Researcher: The target is a VRR-NUC domain-containing protein from Micromonospora craterilacus, with this sequence: MPPKTRTRPPGAKPRSREEAEQQEAVIELIQTGFRPVRVAHFRPVEIRPGKWITPVQGDGAGWLDLAIAGPGGQLFRELKSSTGKVEPEQQVWMDLLAAGGADVGVWRPGDLLSRRIGRELAAIRRPRRTAPPPAGVSLVDVDLEAFQLALEHIRETDPTSPAGRIATDALRRQHAAKEASRG

The starting minibinder is: MKYQLFFNQPNGKLEPITLGDDDPTLAIFDTKEDAEKFFKAQLKGFGQMPALKKFLKNFPDKNKKIKEVPDV

Modeller: All structures and binding changes here are computed from predicted interfaces, not measured.

Researcher: The first trial combines Glu15Leu, Ile17Ser and Leu56Tyr in the binder. Strand residue Glu15 lies near the target's similarly charged Asp111. It and loop residue Ile17 touch target Ser114, while Leu56, in helix 2, meets target Leu113. Is this variant predicted to be a poorer binder than the starting baseline?

Modeller: No, an equivalent one, so the swaps are dropped. Leu15 touches target Asp111, Ser114 and Arg116, Ser17 hydrogen-bonds to the Ser114 backbone, and Tyr56 stays against Leu113. Elsewhere, binder Gln9 gains a hydrogen bond to Asp111, but binder Asp22 and Gln42 lose their bonds to target Arg125 and Arg115. Gains and losses may cancel.

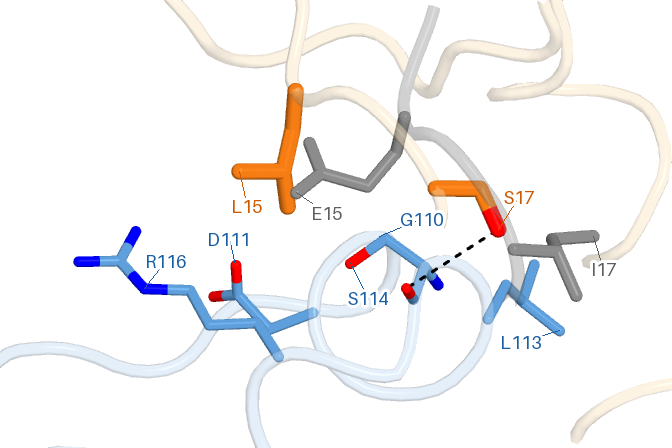
Glu15Leu and Ile17Ser near target Asp111, Ser114 and Arg116, with old side chains gray, new ones orange and target residues blue. These views use one predicted model apiece and draw its polar contacts as dashes; a bond that most other predictions lack is treated as absent in the text.

Researcher: Binder Asp21, in a loop, forms a salt bridge with target Arg115 and rests against Phe34 and Gly118. Give me a call on Asp21Gln: keep, cut, or indifferent?

Modeller: Cut; predicted binding worsens. The variant cannot be placed reliably, so its contacts are unknown. A neutral amide cannot replace the charge pairing with arginine, which is a plausible cause.

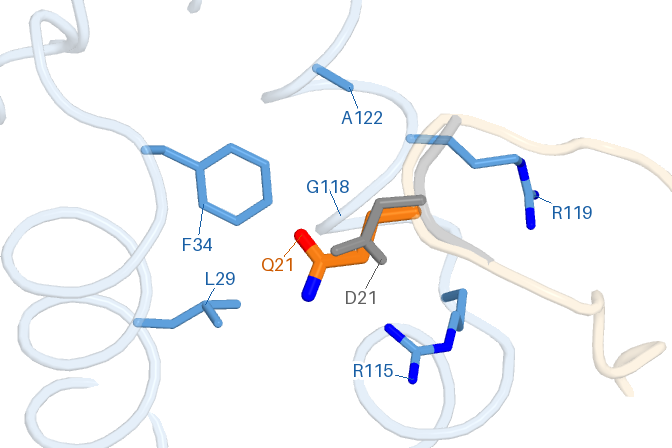
Asp21Gln overlaid on the earlier pose, near target Phe34, Arg115 and Gly118.

Researcher: Binder Gln9, in strand 1, only grazes target Ser82. Should Gln9Asp bind worse than the baseline?

Modeller: No, it is expected to bind better, and it joins the baseline. The binder shifts, and Asp9 sits against Ser82 with a hydrogen bond. A short carboxylate is a good partner for serine, though the repositioning may matter as much.

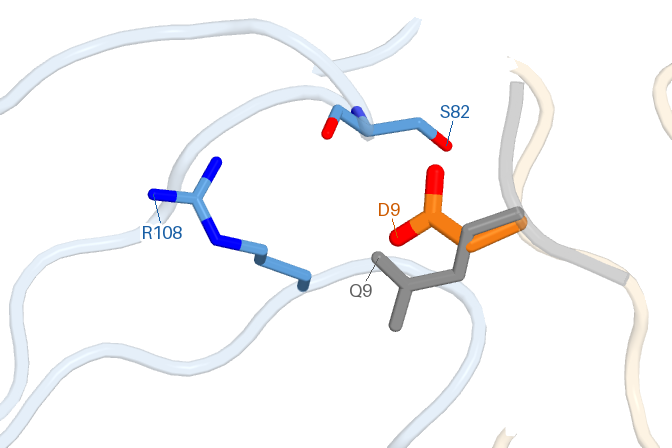
Gln9Asp near target Ser82 and Arg108, with the old binder overlaid on the new pose.

Researcher: Asp21Val replaces the binder aspartate that pairs with target Arg115. Is this a poorer binder in the predictions?

Modeller: Yes, far poorer, and no dependable pose emerges. Valine offers arginine neither charge nor hydrogen bonds, and its branched shape may also suit the loop badly.

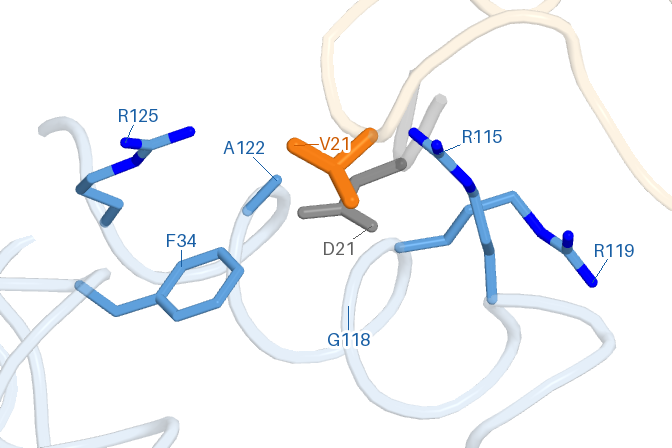
Asp21Val near target Phe34, Arg115 and Gly118.

Researcher: Now Asp21Glu, at that same salt bridge, comes with Lys37Glu in the binder's helix 1, where the lysine has no lasting target contact. What is your call?

Modeller: Cut; computed binding falls sharply, and the placement is uncertain. Glutamate keeps the charge but adds a carbon, so reach may matter at position 21. The charge reversal at 37 could also be responsible, and this trial cannot separate them.

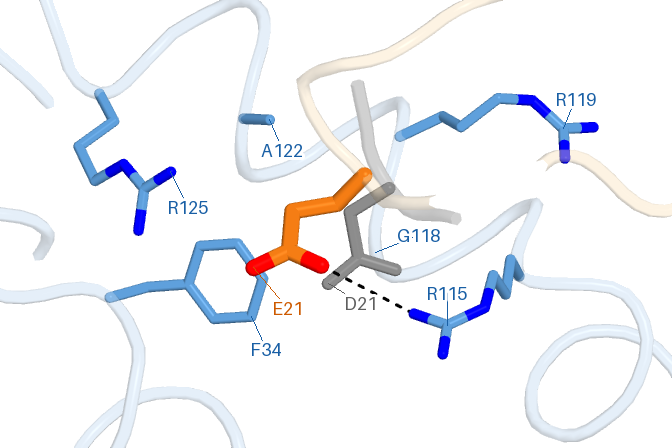
Asp21Glu near target Phe34, Arg115 and Gly118.

Researcher: In the binder's helix 2, Phe55 nestles among target Glu21, Gln22, Ala25, Pro109 and Leu112. Should we expect Phe55Trp to bind worse?

Modeller: Yes, its predicted binding is below the baseline's. Trp55 retains most of those neighbours but loses Glu21. The larger double ring probably fits less neatly into a site that accommodates phenylalanine.

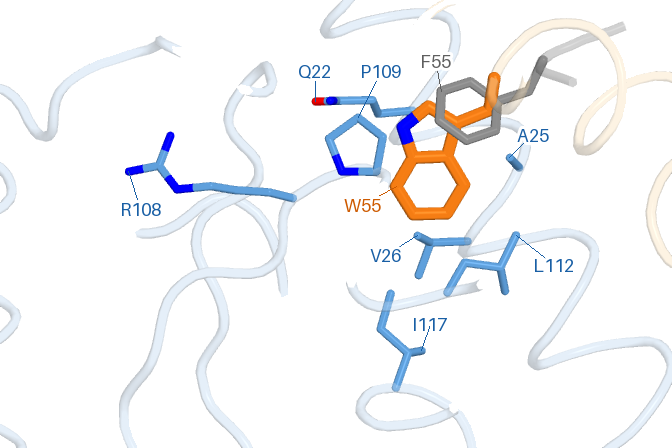
Phe55Trp among target Gln22, Ala25, Pro109 and Leu112.

Researcher: Binder Glu15 now touches target Gly110 and still lies near Asp111. Does Glu15Phe make a poorer binder?

Modeller: No, a better one by prediction, and it is carried forward. Phe15 lies against Gly110, and the clash of negative charges is gone. Glycine leaves room for a flat ring, so shape may help alongside charge relief. Leucine also removed the charge without a net gain, though it came with other swaps.

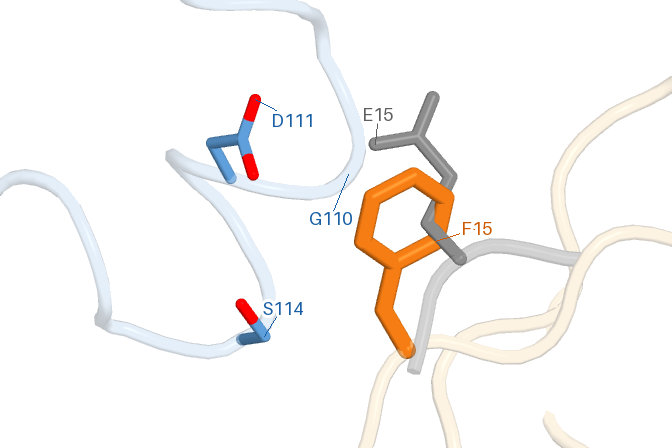
Glu15Phe near target Gly110, Asp111 and Ser114.

Researcher: Next come Gly20Ser, Asp23Asn and Asn58Lys. In the binder's loop, Gly20 brushes target Arg115 and Arg119, and Asp23 now has no regular partner. Asn58, in helix 2, hydrogen-bonds to target Glu21. Keep, cut, or indifferent?

Modeller: Keep; modelled binding improves, so all three enter the baseline. The pose moves, and Lys58 forms a salt bridge with target Glu21 while touching Glu18. Ser20 remains marginal, and Asn23 just reaches target Arg119 and Ile154. A positive charge beside an acidic helix is an attractive explanation, but no swap is tested alone.

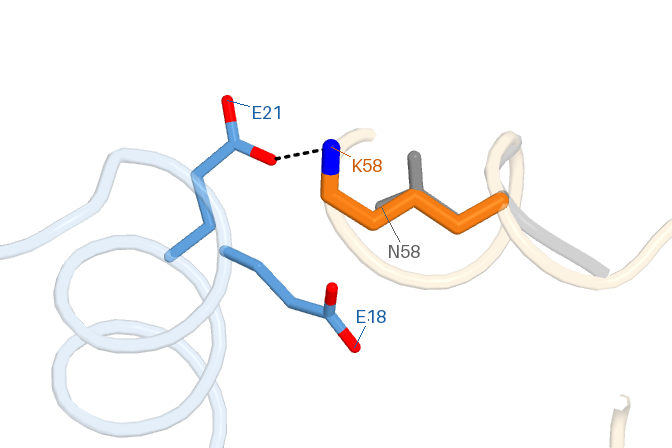
Asn58Lys near target Glu18 and Glu21, with the old binder overlaid on the new pose.

Researcher: Phe55Leu replaces the binder ring that spans from target Glu21, Gln22 and Ala25 to Pro109 and Leu112. Should it bind worse than the baseline?

Modeller: Yes, it is predicted to, and Phe55 stays. Leu55 keeps the first group but misses Pro109 and Leu112. Binder Leu52 also loses target Leu29, although binder Lys54 gains a salt bridge to target Glu24. Leucine seems too small to span the site.

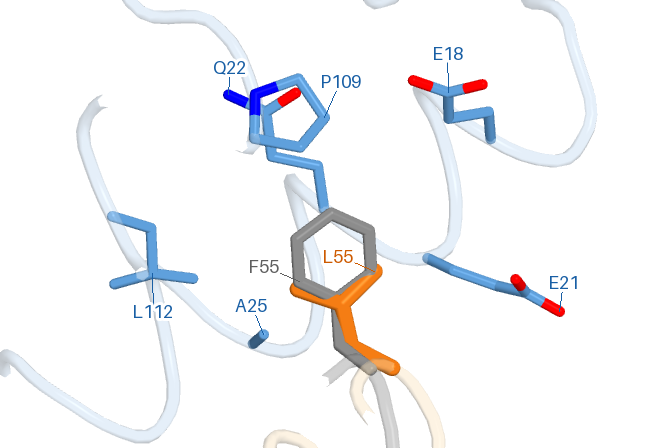
Phe55Leu among target Glu21, Gln22, Ala25, Pro109 and Leu112.

Researcher: Suppose Phe55Leu, at that same site, is paired with Asp34Glu, in the binder's helix 1 and without a consistent target contact. Is that a poorer binder?

Modeller: Yes, poorer in the predictions. Glu34 finds no partner, and Leu55 again misses target Pro109 and Leu112. Binder Leu52 loses target Leu29, and binder Gln42 rests less closely on Arg115. Since Phe55Leu loses ground alone, it is the likelier cause.

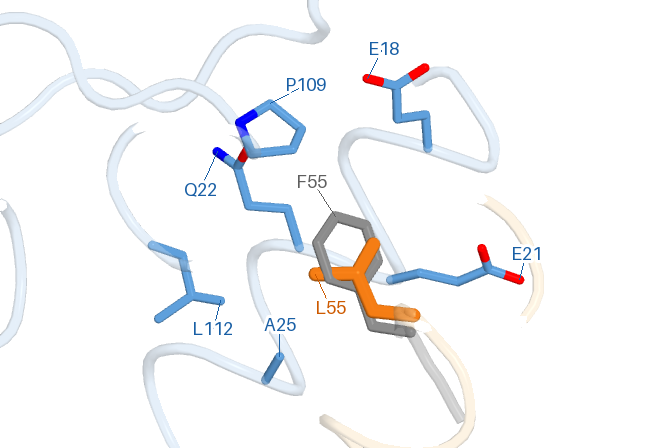
Phe55Leu, from the paired variant, near target Ala25, Pro109 and Leu112.

Researcher: Binder Gln42, in helix 1, hydrogen-bonds to target Arg115 and the backbone of Leu113. What is your call on Gln42Glu with Phe55Ile, which again replaces the ring beside target Ala25 and Pro109?

Modeller: Cut; expected binding worsens. Glu42 makes a salt bridge with Arg115 but loses the backbone bond, as a carboxylate cannot donate to a carbonyl. In a shifted pose, Ile55 reaches target Leu113 but leaves Ala25, and binder Leu52 loses Ala25 and its backbone bond to Glu28. Either swap could be costly.

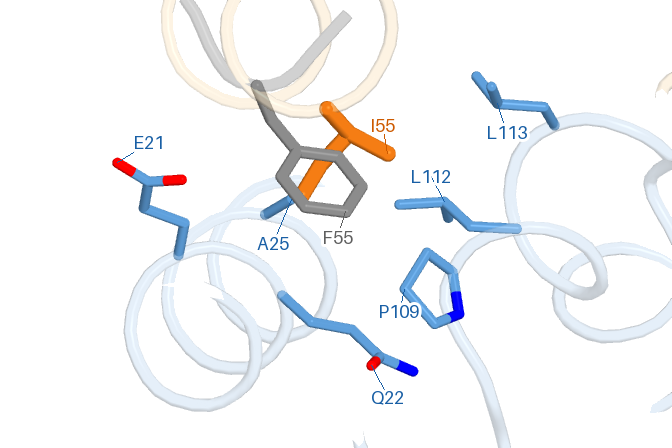
Phe55Ile near target Ala25, Pro109, Leu112 and Leu113, with the old binder overlaid on the new pose.

Researcher: Asp21Lys puts an amine where the binder's carboxylate pairs with target Arg115. Should this one bind worse?

Modeller: Yes, much worse by prediction. Lys21 still touches target Phe34 and Gly118, but the salt bridge is gone and its positive charge lies near Arg125. Binder Gln42 also loses its hydrogen bond to Arg115. Together with the other replacements, this suggests that the basic patch prefers a short, acidic side chain.

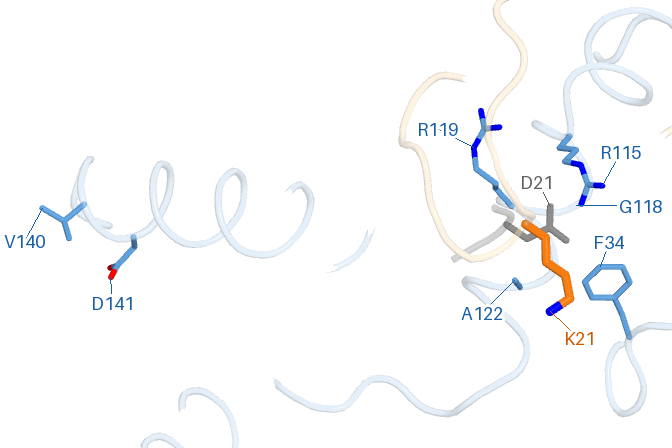
Asp21Lys near target Phe34, Arg115 and Gly118.

Researcher: Binder Ala51, in helix 2, sits against target Glu24 and Glu28, and its backbone hydrogen-bonds to Glu28. Is Ala51Asp a poorer binder?

Modeller: Yes, it is predicted to be far poorer, with no trustworthy pose. Aspartate would bring extra bulk and negative charge right up to those glutamates, so repulsion and crowding are likely causes.

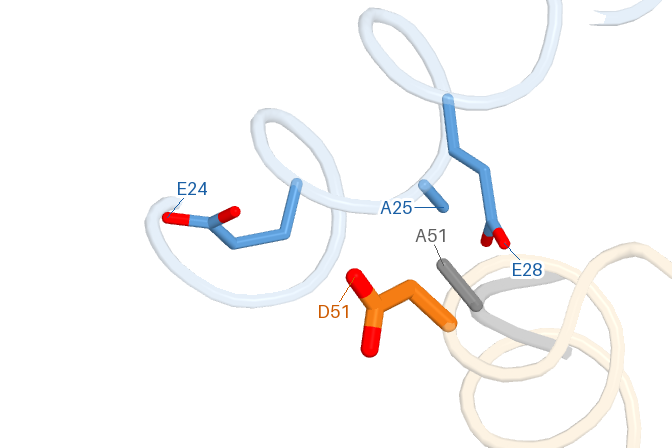
Ala51Asp near target Glu24, Ala25 and Glu28.

Researcher: In the current baseline, binder Asp9 only skims target Ser82, and loop residue Pro24 hardly reaches target Arg119. Keep or cut Asp9Asn with Pro24Ala?

Modeller: Cut; computed binding declines. Asn9 still skims Ser82, and Ala24 touches target Val142. These contacts do not explain the decline. Losing the charge at 9 or the proline's stiffness might contribute.

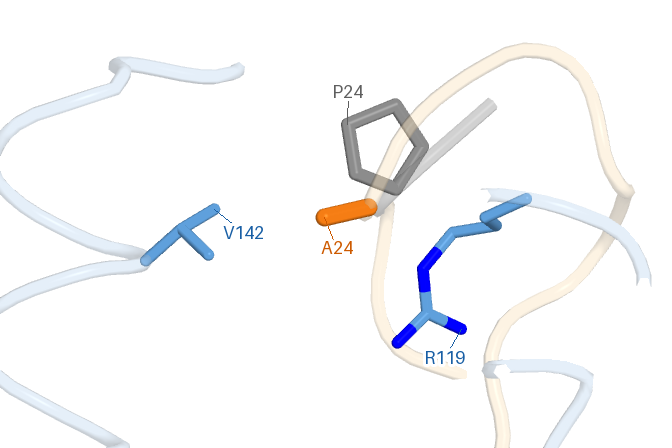
Pro24Ala near target Arg119 and Val142, with the old binder overlaid on the new pose.

Researcher: Binder Leu52, in helix 2, touches target Ala25, Leu29 and Leu112, with a backbone hydrogen bond to Glu28. Would you expect Leu52Gln to bind worse?

Modeller: Yes, worse than the baseline in the model. Gln52 keeps Ala25 and the backbone bond but loses both leucines, and binder Met49 also loses Leu29. A polar amide is probably a poor match for this greasy patch.

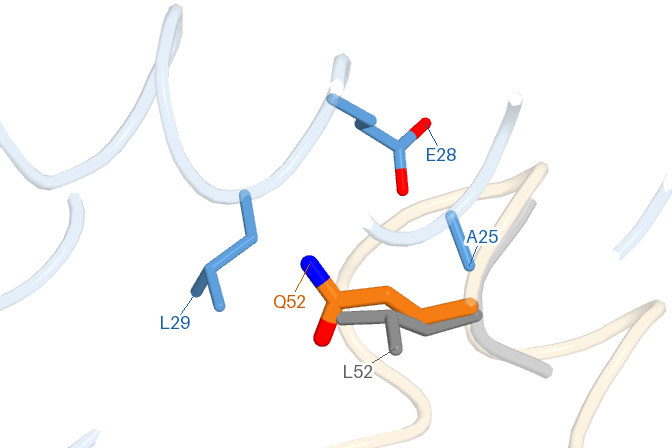
Leu52Gln near target Ala25, Glu28 and Leu29, with the old binder overlaid on the new pose.

Researcher: Binder Pro16, in strand 2, makes only glancing contact with target Ser114. Is Pro16Phe a poorer binder?

Modeller: Yes, predicted binding drops steeply and the pose is unresolved. So faint a contact cannot account for that. Proline may shape the backbone that presents the binder's Phe15, Ile17 and Thr18 to the target.

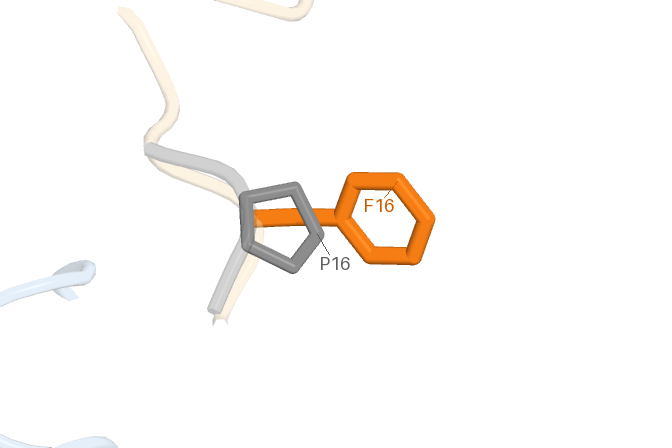
Pro16Phe overlaid on the earlier pose, with no target residue close enough to be drawn.

Researcher: This trial combines Asn8Leu, Pro24Asp and Asp34Glu. Binder Asn8, in strand 1, and Asp34 have no persistent target contacts, while Pro24 brushes target Arg119. Your call?

Modeller: Indifferent; predicted binding is about flat, and the baseline stands. Leu8 and Glu34 remain without partners, and Asp24 only brushes Arg119. An essentially unchanged interface fits that result.

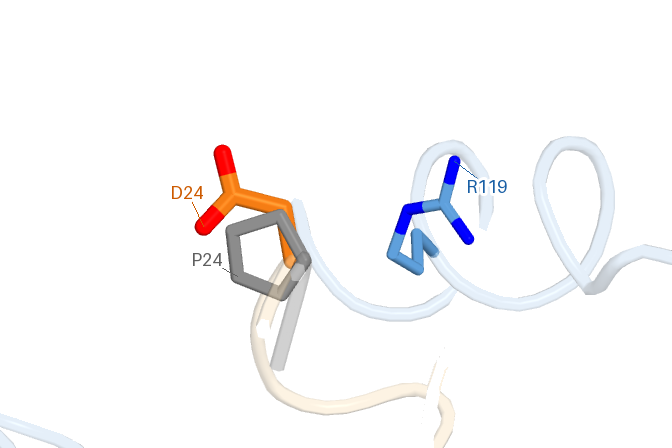
Pro24Asp near target Arg119.

Researcher: Now Pro24Asp, beside target Arg119, comes with Pro60Gly, in a binder loop with no settled target contact. Should this variant bind worse?

Modeller: No, it is expected to bind better, and both swaps are kept. Asp24 now forms a salt bridge with Arg119, while Gly60 has no partner. Binder Asn11 gains contact with target Thr83, and binder Gln42 sits less snugly against Arg115. The bridge plausibly helps, but the same aspartate did not form it in the previous trial, so neither swap can take sole credit.

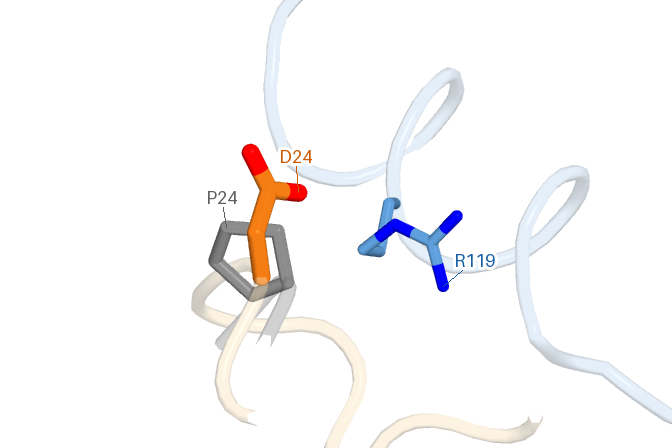
Pro24Asp, from the variant with Pro60Gly, near target Arg119.

Researcher: Which design is best overall?

Modeller: That last one, which has a confidently modelled interface and is predicted to bind far better than the start. It carries Gln9Asp, Glu15Phe, Gly20Ser, Asp23Asn, Pro24Asp, Asn58Lys and Pro60Gly: MKYQLFFNDPNGKLFPITLSDDNDTLAIFDTKEDAEKFFKAQLKGFGQMPALKKFLKKFGDKNKKIKEVPDV

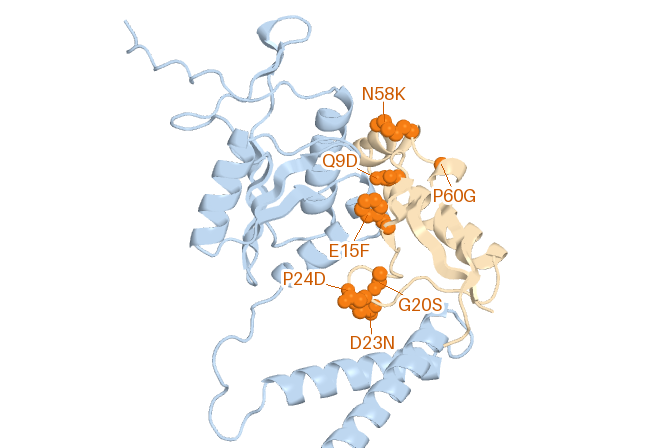
The final complex, with the target pale blue, the binder pale orange and side chains that differ from the start as orange spheres.

Researcher: What does this target want from a binder?

Modeller: The predictions favor hydrophobic side chains of the right size over the target's Ala25, Leu29, Pro109, Leu112 and Leu113. Binder Phe55 and Leu52 are central, supported by Phe7, Phe46, Met49, Leu56 and Phe59. Nearby, phenylalanine at binder position 15 suits target Gly110.

Around that patch, they favor complementary charges. Binder Asp21 pairs with target Arg115, and, with less certain individual benefit, Asp24 pairs with Arg119 and Lys58 with target Glu21. Binder Thr18 and Gln42 hydrogen-bond to the target backbone at Ser114 and Leu113. Aspartate is preferred to glutamine at binder position 9, although its contact with Ser82 does not persist.

The predictions argue against replacing binder Asp21, enlarging or shrinking Phe55, making position 52 polar, or putting an acid at 51 beside the target's glutamates. They also favor keeping Pro16, even though it scarcely meets the target.